The starting design is an antibody Fv directed at the ribonuclease P protein component from Flavobacteriaceae. Nothing here is measured: the structures are predictions, and every binding outcome is inferred from them.

Target: MTEKFPSAEKLKSKILIDRLFAEGRSLFKYPIKLIYIPVADKELANHKTGVSVPKRNFKKAVDRNYLKRLMREAYRKNKYLVNDNLPAYYAFMFIYTGKERISYSQVENSMIWMMKKLNEKEKNHEKSAT

Starting design: VH: EVQLQESGPSLVKPSQTLSLTCSVTGDTDKDRGWSWIRKFPGNKLEYMGYIYKKRRAYYHPSLKSRISITRDTSKNQHYLQLSSVTTEDTATYYCANLSSGYWGEGTLVTVSA VL: DIVLTQSPATLSVTPGDSVSLSCRASQSVSSYLHWYQQKSHESPRLLIKYASESVSGIPSRFSGSGSGTDFTLSINSVETEDFGMYFCQQARYQTKTFGGGTKLEIK

Modelled complex:
Amino acid sequence: MTEKFPSAEKLKSKILIDRLFAEGRSLFKYPIKLIYIPVADKELANHKTGVSVPKRNFKKAVDRNYLKRLMREAYRKNKYLVNDNLPAYYAFMFIYTGKERISYSQVENSMIWMMKKLNEKEKNHEKSAT
Amino acid sequence: EVQLQESGPSLVKPSQTLSLTCSVTGDTDKDRGWSWIRKFPGNKLEYMGYIYKKRRAYYHPSLKSRISITRDTSKNQHYLQLSSVTTEDTATYYCANLSSGYWGEGTLVTVSA
Amino acid sequence: DIVLTQSPATLSVTPGDSVSLSCRASQSVSSYLHWYQQKSHESPRLLIKYASESVSGIPSRFSGSGSGTDFTLSINSVETEDFGMYFCQQARYQTKTFGGGTKLEIK
């Protein structure tokens, strides 16, 4: 698949966002937290992904937008890890939990770890299904 | 320590609206979602729906025409309303956060003429 | 709706026995299956999440296994405090469903 992050793949549904925060399963690798839920095949045609930088940790919009761009870029380059390997479509929310700006490579490393870990958790369970 | 407590009338007449309050204490997380679950005689549990913040609630499709879940975050309370009740709505009603495993003590509501 | 069928309905055992409780789903729920204990006049207590993940504060004698449609809760060496109802619950879909329960009782 491409390294683009088109509008169709962006998490915008208020219903899905509410469900993510109410019942989402989580993974954490400093400074990124991922919350996720699987969605029934009829509800999605692709993964839906959002990024979040809490205002309480970064008062300046320029800093929040910088971190959001880093997370979107890391997702764009590495989403192949989840597009071809998961048994369902998912809603993802990547949340920056750190209080300081960090390098792209640190963001990317944490997000790659999460996507690989997600595959291990979801792919292994699917292989055990009969 | 997070604690949940259900309150409301224990007896409701058929065709009336069942109204319950869940009060939450000891929780500093304003971003939790809260669910309502009921347990019928015979130990059958039914998920009714949830609310997150002050947004539109999610409802079990079988109840969607009769149920309302709302929230007052300033009071740390959320509310269940179930309209047009019948004797089949007799159950113990719980509020909960299923992902954290927090449950209220439950309140028995009997629907009887 | 996802139907969860628990068996047996009642399980009579002596403290010290090891037991397995079954939950079968009408279609795959992947690993999105939780186990609860409920004693008389108490609220449900989460024992196992996501089929096999432990929950803080739950004795290690409780364990879970399975995925897809077939799930098992195991209690190694039942203690007198373990008697009560056990329910499975699927969280794969937005509308949650619960199994009919297994009553664990003293023989």

Numbering is sequential along each chain. Binder residues are marked heavy or light, and unmarked residues belong to the target.

Heavy Tyr52 and Arg55, with light Gln94 and Lys96, meet a target helix running through Asp18, Arg19, Phe21 and Glu23. The light chain also covers the strand residues Arg25 and Pro38 and reaches Lys121, Glu122 and His125 near the C-terminus. Each step makes replacements in the parent, meaning the best design so far.

## Step 1: light S30G/Y50S

Light Ser30 grazes Glu122, His125 and Glu126, while light Tyr50 rests against Arg25. Shrinking both is predicted to be very harmful. No reliable pose emerges, possibly because serine cannot replace the aromatic surface that supports Arg25.

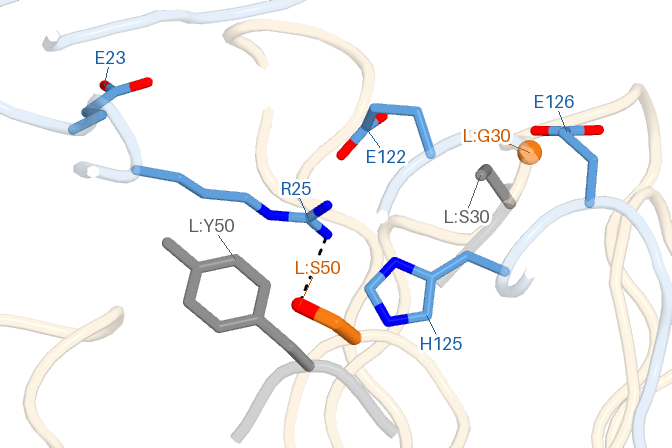
Light S30G/Y50S near Arg25, Glu122 and His125, with old side chains gray, new ones orange and target residues blue. The close-ups each come from a single predicted structure, whose polar contacts are dashed; a bond that most other predictions lack is treated as absent in the text.

## Step 2: heavy Y50I/Y52N, light R92V

Heavy Tyr50 brushes Arg19, Ala22 and Glu23, heavy Tyr52 lies against Asp18 and Phe21, and light Arg92 against Pro38. The variant scores below the parent. Its placement is uncertain, but removing two rings probably leaves the helix less well covered.

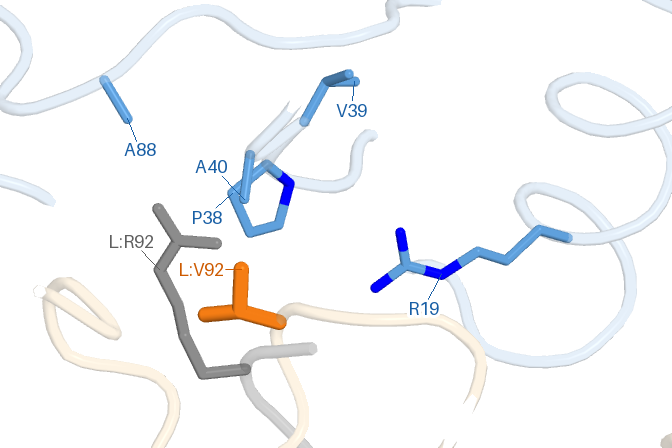
Light R92V beside Pro38, Val39 and Ala40.

## Step 3: light S30A/E53D

Light Ser30 makes only glancing contacts, whereas light Glu53 forms salt bridges with Arg25 and Lys121. With alanine and aspartate in their places, predicted affinity is much lower. The pose is unresolved. Aspartate keeps the charge but is one methylene shorter, and may fail to reach both partners.

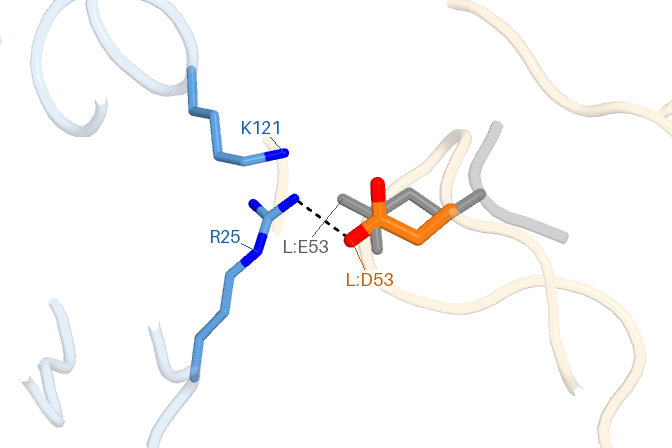
Light E53D with Arg25 and Lys121.

## Step 4: heavy R55H, light Y32L

Heavy Arg55 pairs with Asp18, and light Tyr32 contacts Pro38 and hydrogen-bonds to Glu122. The variant is expected to be a far weaker binder and has no dependable pose. Both polar links are probably lost, since histidine is shorter and mostly neutral and leucine has no hydroxyl.

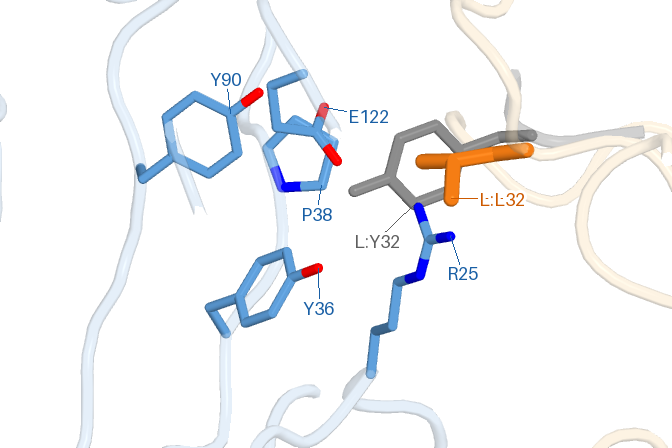
Light Y32L overlaid on the parent's pose, near Pro38 and Glu122.

## Step 5: heavy Y52L/R55F, light R92K

Heavy Tyr52 covers Asp18 and Phe21, heavy Arg55 bridges to Asp18, and light Arg92 leans on Pro38. Replacing them is predicted to be harmful. Heavy Leu52 meets Asp18 and Arg19, heavy Phe55 finds no lasting partner, and light Lys92 only skims Pro38. New contacts from heavy Asp31, Tyr50 and Lys53 apparently cannot offset the lost salt bridge and packing.

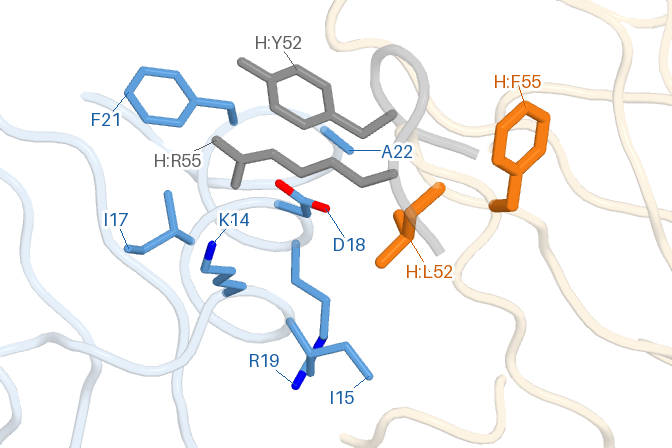
Heavy Y52L/R55F beside Asp18, Arg19 and Phe21.

## Step 6: light A91L/R92Y/Q94P

Light Ala91 has no consistent contact, light Arg92 touches Pro38, and light Gln94 lies along Arg19. Predicted affinity is lower after these replacements, and the complex cannot be placed with confidence. Proline's backbone restriction or leucine's bulk could distort CDR-L3.

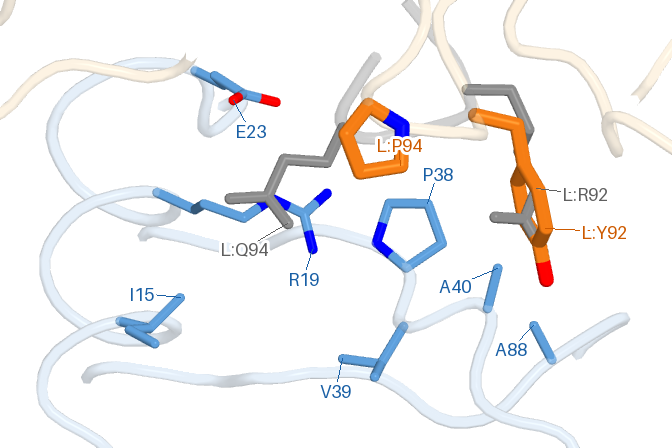
Light R92Y/Q94P with Arg19, Pro38 and Ala40.

## Step 7: heavy Y52W, light S31R/E53Q

Heavy Tyr52 sits on Asp18 and Phe21, light Ser31 hydrogen-bonds to Arg25 and His125, and light Glu53 pairs with Arg25 and Lys121. This combination scores far below the parent. No clear pose results, but adding a positive charge and removing a negative one plausibly disfavors the basic patch around Arg25.

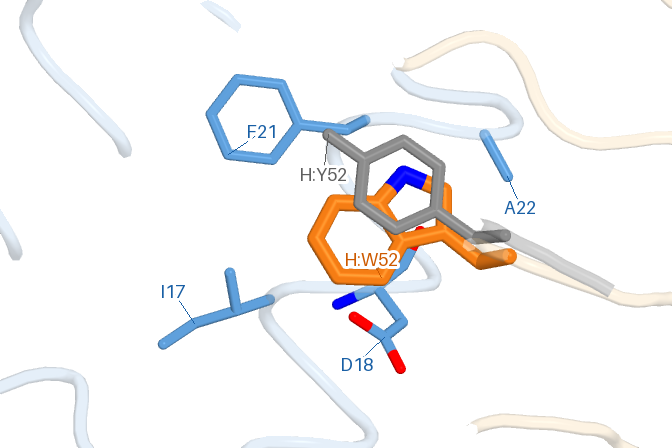
Heavy Y52W overlaid on the parent's pose, near Asp18 and Phe21.

## Step 8: heavy Y50S/S99L, light A91K

Heavy Tyr50 and Ser99 both skim Ala22 and Glu23, while light Ala91 has no regular partner. A much weaker binder is expected. The pose is uncertain, and such faint original contacts do not explain the size of the loss.

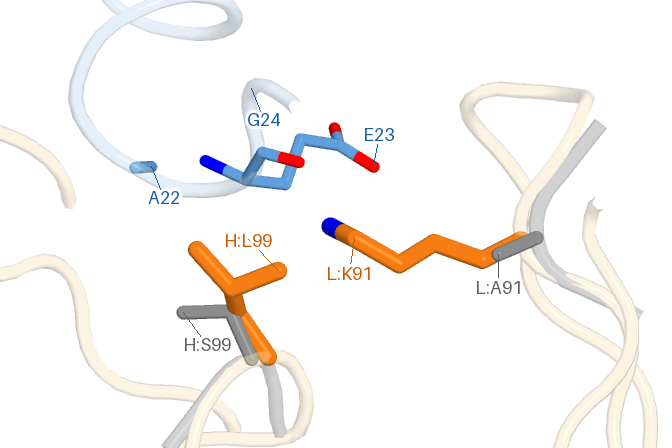
Heavy S99L and light A91K overlaid on the parent's pose, near Ala22 and Glu23.

## Step 9: light Y32R/Y50V

Light Tyr32 engages Pro38 and Glu122, and light Tyr50 supports Arg25. Their replacement is predicted to be strongly harmful, leaving no convincing pose. The likely cost is aromatic packing, perhaps compounded by repulsion between the new arginine and Arg25.

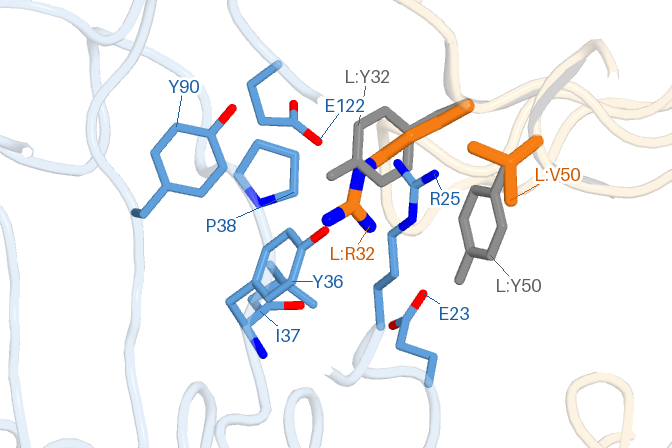
Light Y32R/Y50V overlaid on the parent's pose, near Arg25, Pro38 and Glu122.

## Step 10: heavy Y50W, light S30T

Heavy Tyr50 only just reaches Arg19, Ala22 and Glu23, as light Ser30 does Glu122, His125 and Glu126. The variant scores far above the parent and takes its place.

Heavy Trp50 packs against Asp18, Arg19 and Ala22, and light Thr30 against Pro87. Heavy Arg56 now reaches Lys14, while heavy Tyr58 meets Ile15 and hydrogen-bonds to Asp18. Light Ser31 loses its Arg25 bond and His125 packing, and light Glu53 its Lys121 bridge. The larger indole may seat the heavy chain more closely on the helix, although the threonine's contribution cannot be separated.

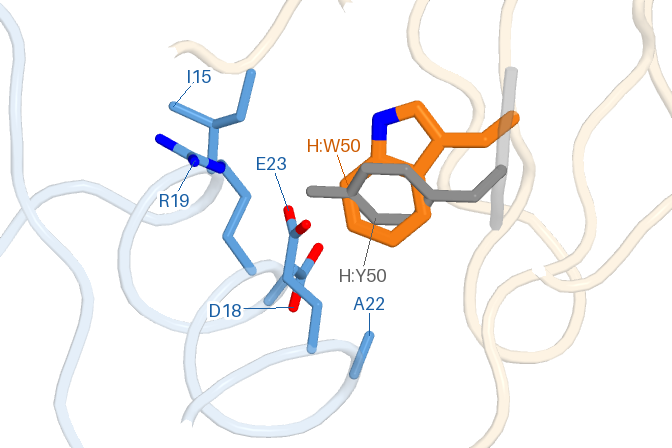
Heavy Y50W beside Asp18, Arg19 and Ala22.

## Step 11: heavy Y58N, light Y50A

In the new parent, heavy Tyr58 contacts Ile15 and Asp18, and light Tyr50 still adjoins Arg25. Predicted affinity is far lower without these rings. No trustworthy pose remains, which suggests that the smaller side chains leave one or both patches unsupported.

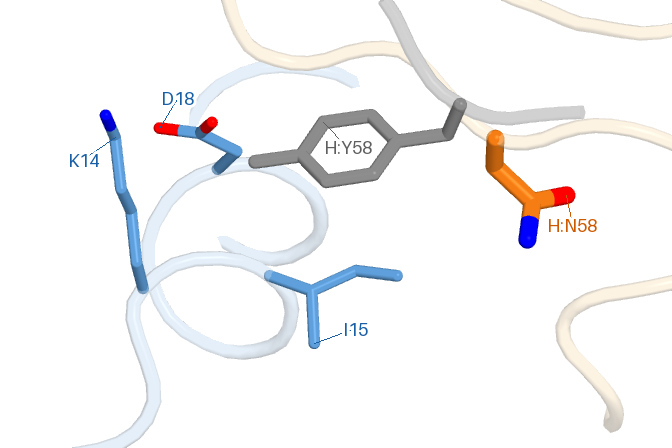
Heavy Y58N overlaid on the parent's pose, near Ile15 and Asp18.

## Step 12: heavy R56T, light Y32S/Y93A

Heavy Arg56 pairs with Asp18 while touching the like-charged Lys14. Light Tyr32 contacts Arg25, Pro38 and Glu122, and light Tyr93 covers Ala40 and hydrogen-bonds to Asp41. The variant is expected to bind much more weakly. Its contacts are undetermined, but the short replacements probably cannot span the same gaps.

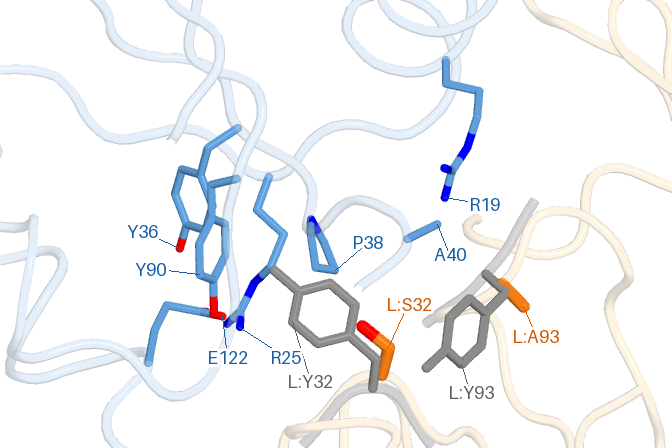
Light Y32S/Y93A overlaid on the parent's pose, near Pro38, Ala40 and Glu122.

## Step 13: heavy R56K, light Q94F

Heavy Arg56 meets Lys14 and Asp18, and light Gln94 meets Ile15 and Arg19. This pair of replacements scores below the parent. Heavy Lys56 keeps the Asp18 salt bridge but not the Lys14 packing, light Phe94 retains both neighbors, and the backbone of light residues 91 to 93 gains hydrogen bonds to Arg19. These contacts do not readily explain the decline.

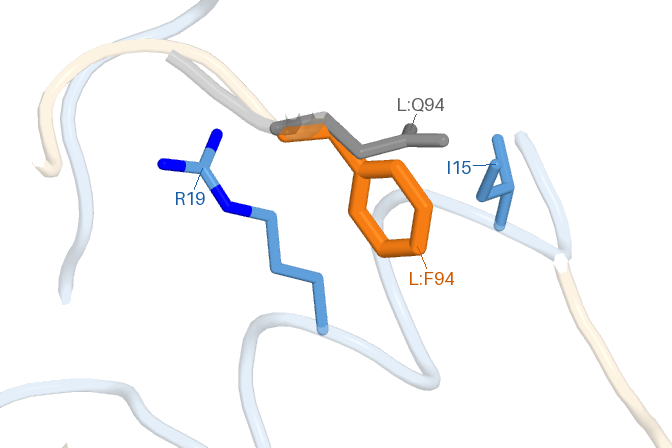
Light Q94F with Ile15 and Arg19.

## Step 14: heavy D31K/K53G, light R92Y

Heavy Asp31 grazes Phe21 and Ala22, and heavy Lys53 has no stable contact. Light Arg92 touches Pro38, bonds to the Val39 backbone and pairs with Asp41. The replacements are predicted to be helpful and are carried forward.

Heavy Lys31 rests on Phe21, heavy Gly53 brushes Asp18, and light Tyr92 spreads over Pro38, Ala40 and Ala88. Heavy Trp50 trades Asp18 and Arg19 for Glu23, heavy Tyr52 trades Ala22 for Arg19, and heavy Arg56 gains Ile15. A ring plausibly suits the nonpolar patch around Pro38, but light R92Y also appears in the lower-scoring step 6, so any benefit depends on context.

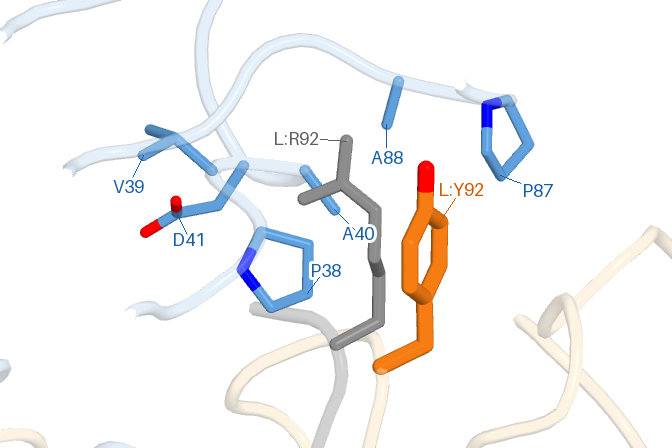
Light R92Y among Pro38, Ala40, Asp41 and Ala88.

## Step 15: heavy S99I, light Y32K

Heavy Ser99 has no persistent contact, while light Tyr32 fits against Arg25 and Pro38 and hydrogen-bonds to Glu122. Predicted affinity is much lower for the variant, and its pose is unsettled. Lysine could in principle pair with Glu122, but probably cannot reproduce the ring's packing.

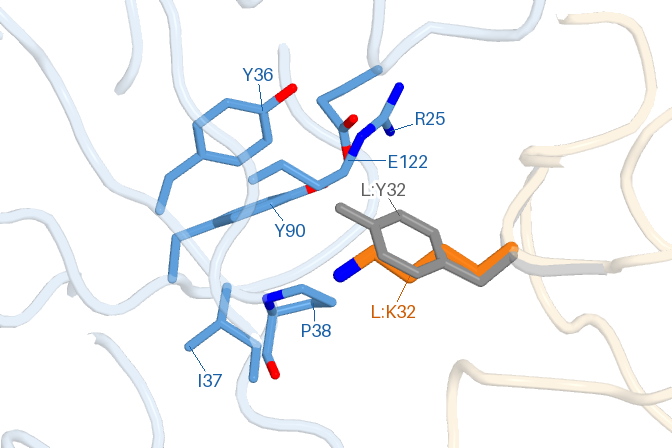
Light Y32K overlaid on the parent's pose, near Arg25, Pro38 and Glu122.

## What the predictions favor

The best design comes from step 14 and carries heavy D31K/Y50W/K53G with light S30T/R92Y. It scores far above the starting design, with a confidently predicted interface.

Final design: VH: EVQLQESGPSLVKPSQTLSLTCSVTGDTDKKRGWSWIRKFPGNKLEYMGWIYGKRRAYYHPSLKSRISITRDTSKNQHYLQLSSVTTEDTATYYCANLSSGYWGEGTLVTVSA VL: DIVLTQSPATLSVTPGDSVSLSCRASQSVTSYLHWYQQKSHESPRLLIKYASESVSGIPSRFSGSGSGTDFTLSINSVETEDFGMYFCQQAYYQTKTFGGGTKLEIK

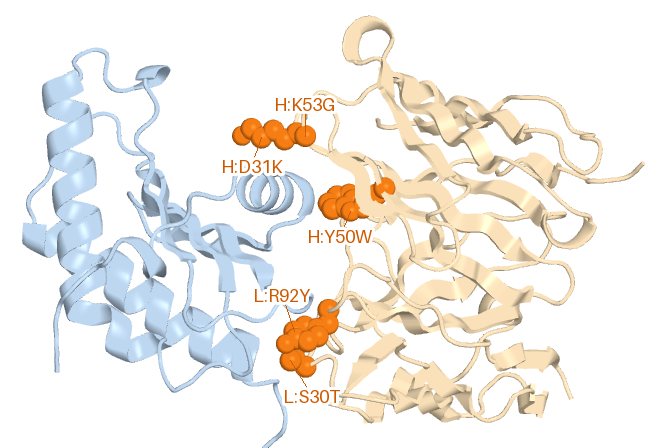
The final complex, with the target pale blue, the binder pale orange and side chains that differ from the start as orange spheres.

Because replacements always come in groups, preferences at single positions remain inferences. Along the helix from Lys14 to Glu23, the predictions favor aromatic cover from heavy Trp50 and Tyr52, with heavy Lys31 against Phe21 and light Gln94 against Arg19. Positive charges at heavy Arg56 and light Lys96 complement Asp18 and Glu23.

Across the strands and neighboring loops, they favor tyrosines at light 32, 50, 92 and 93, threonine at light 30 beside Pro87, and a glutamate at light 53 long enough to reach Arg25 and Lys121. They discourage shortening or neutralizing that glutamate, adding positive charge near Arg25, and placing bulky aliphatic residues at heavy 99. Most consistently, they argue against giving up light Tyr32 or light Tyr50, since every variant lacking either scores far below its parent.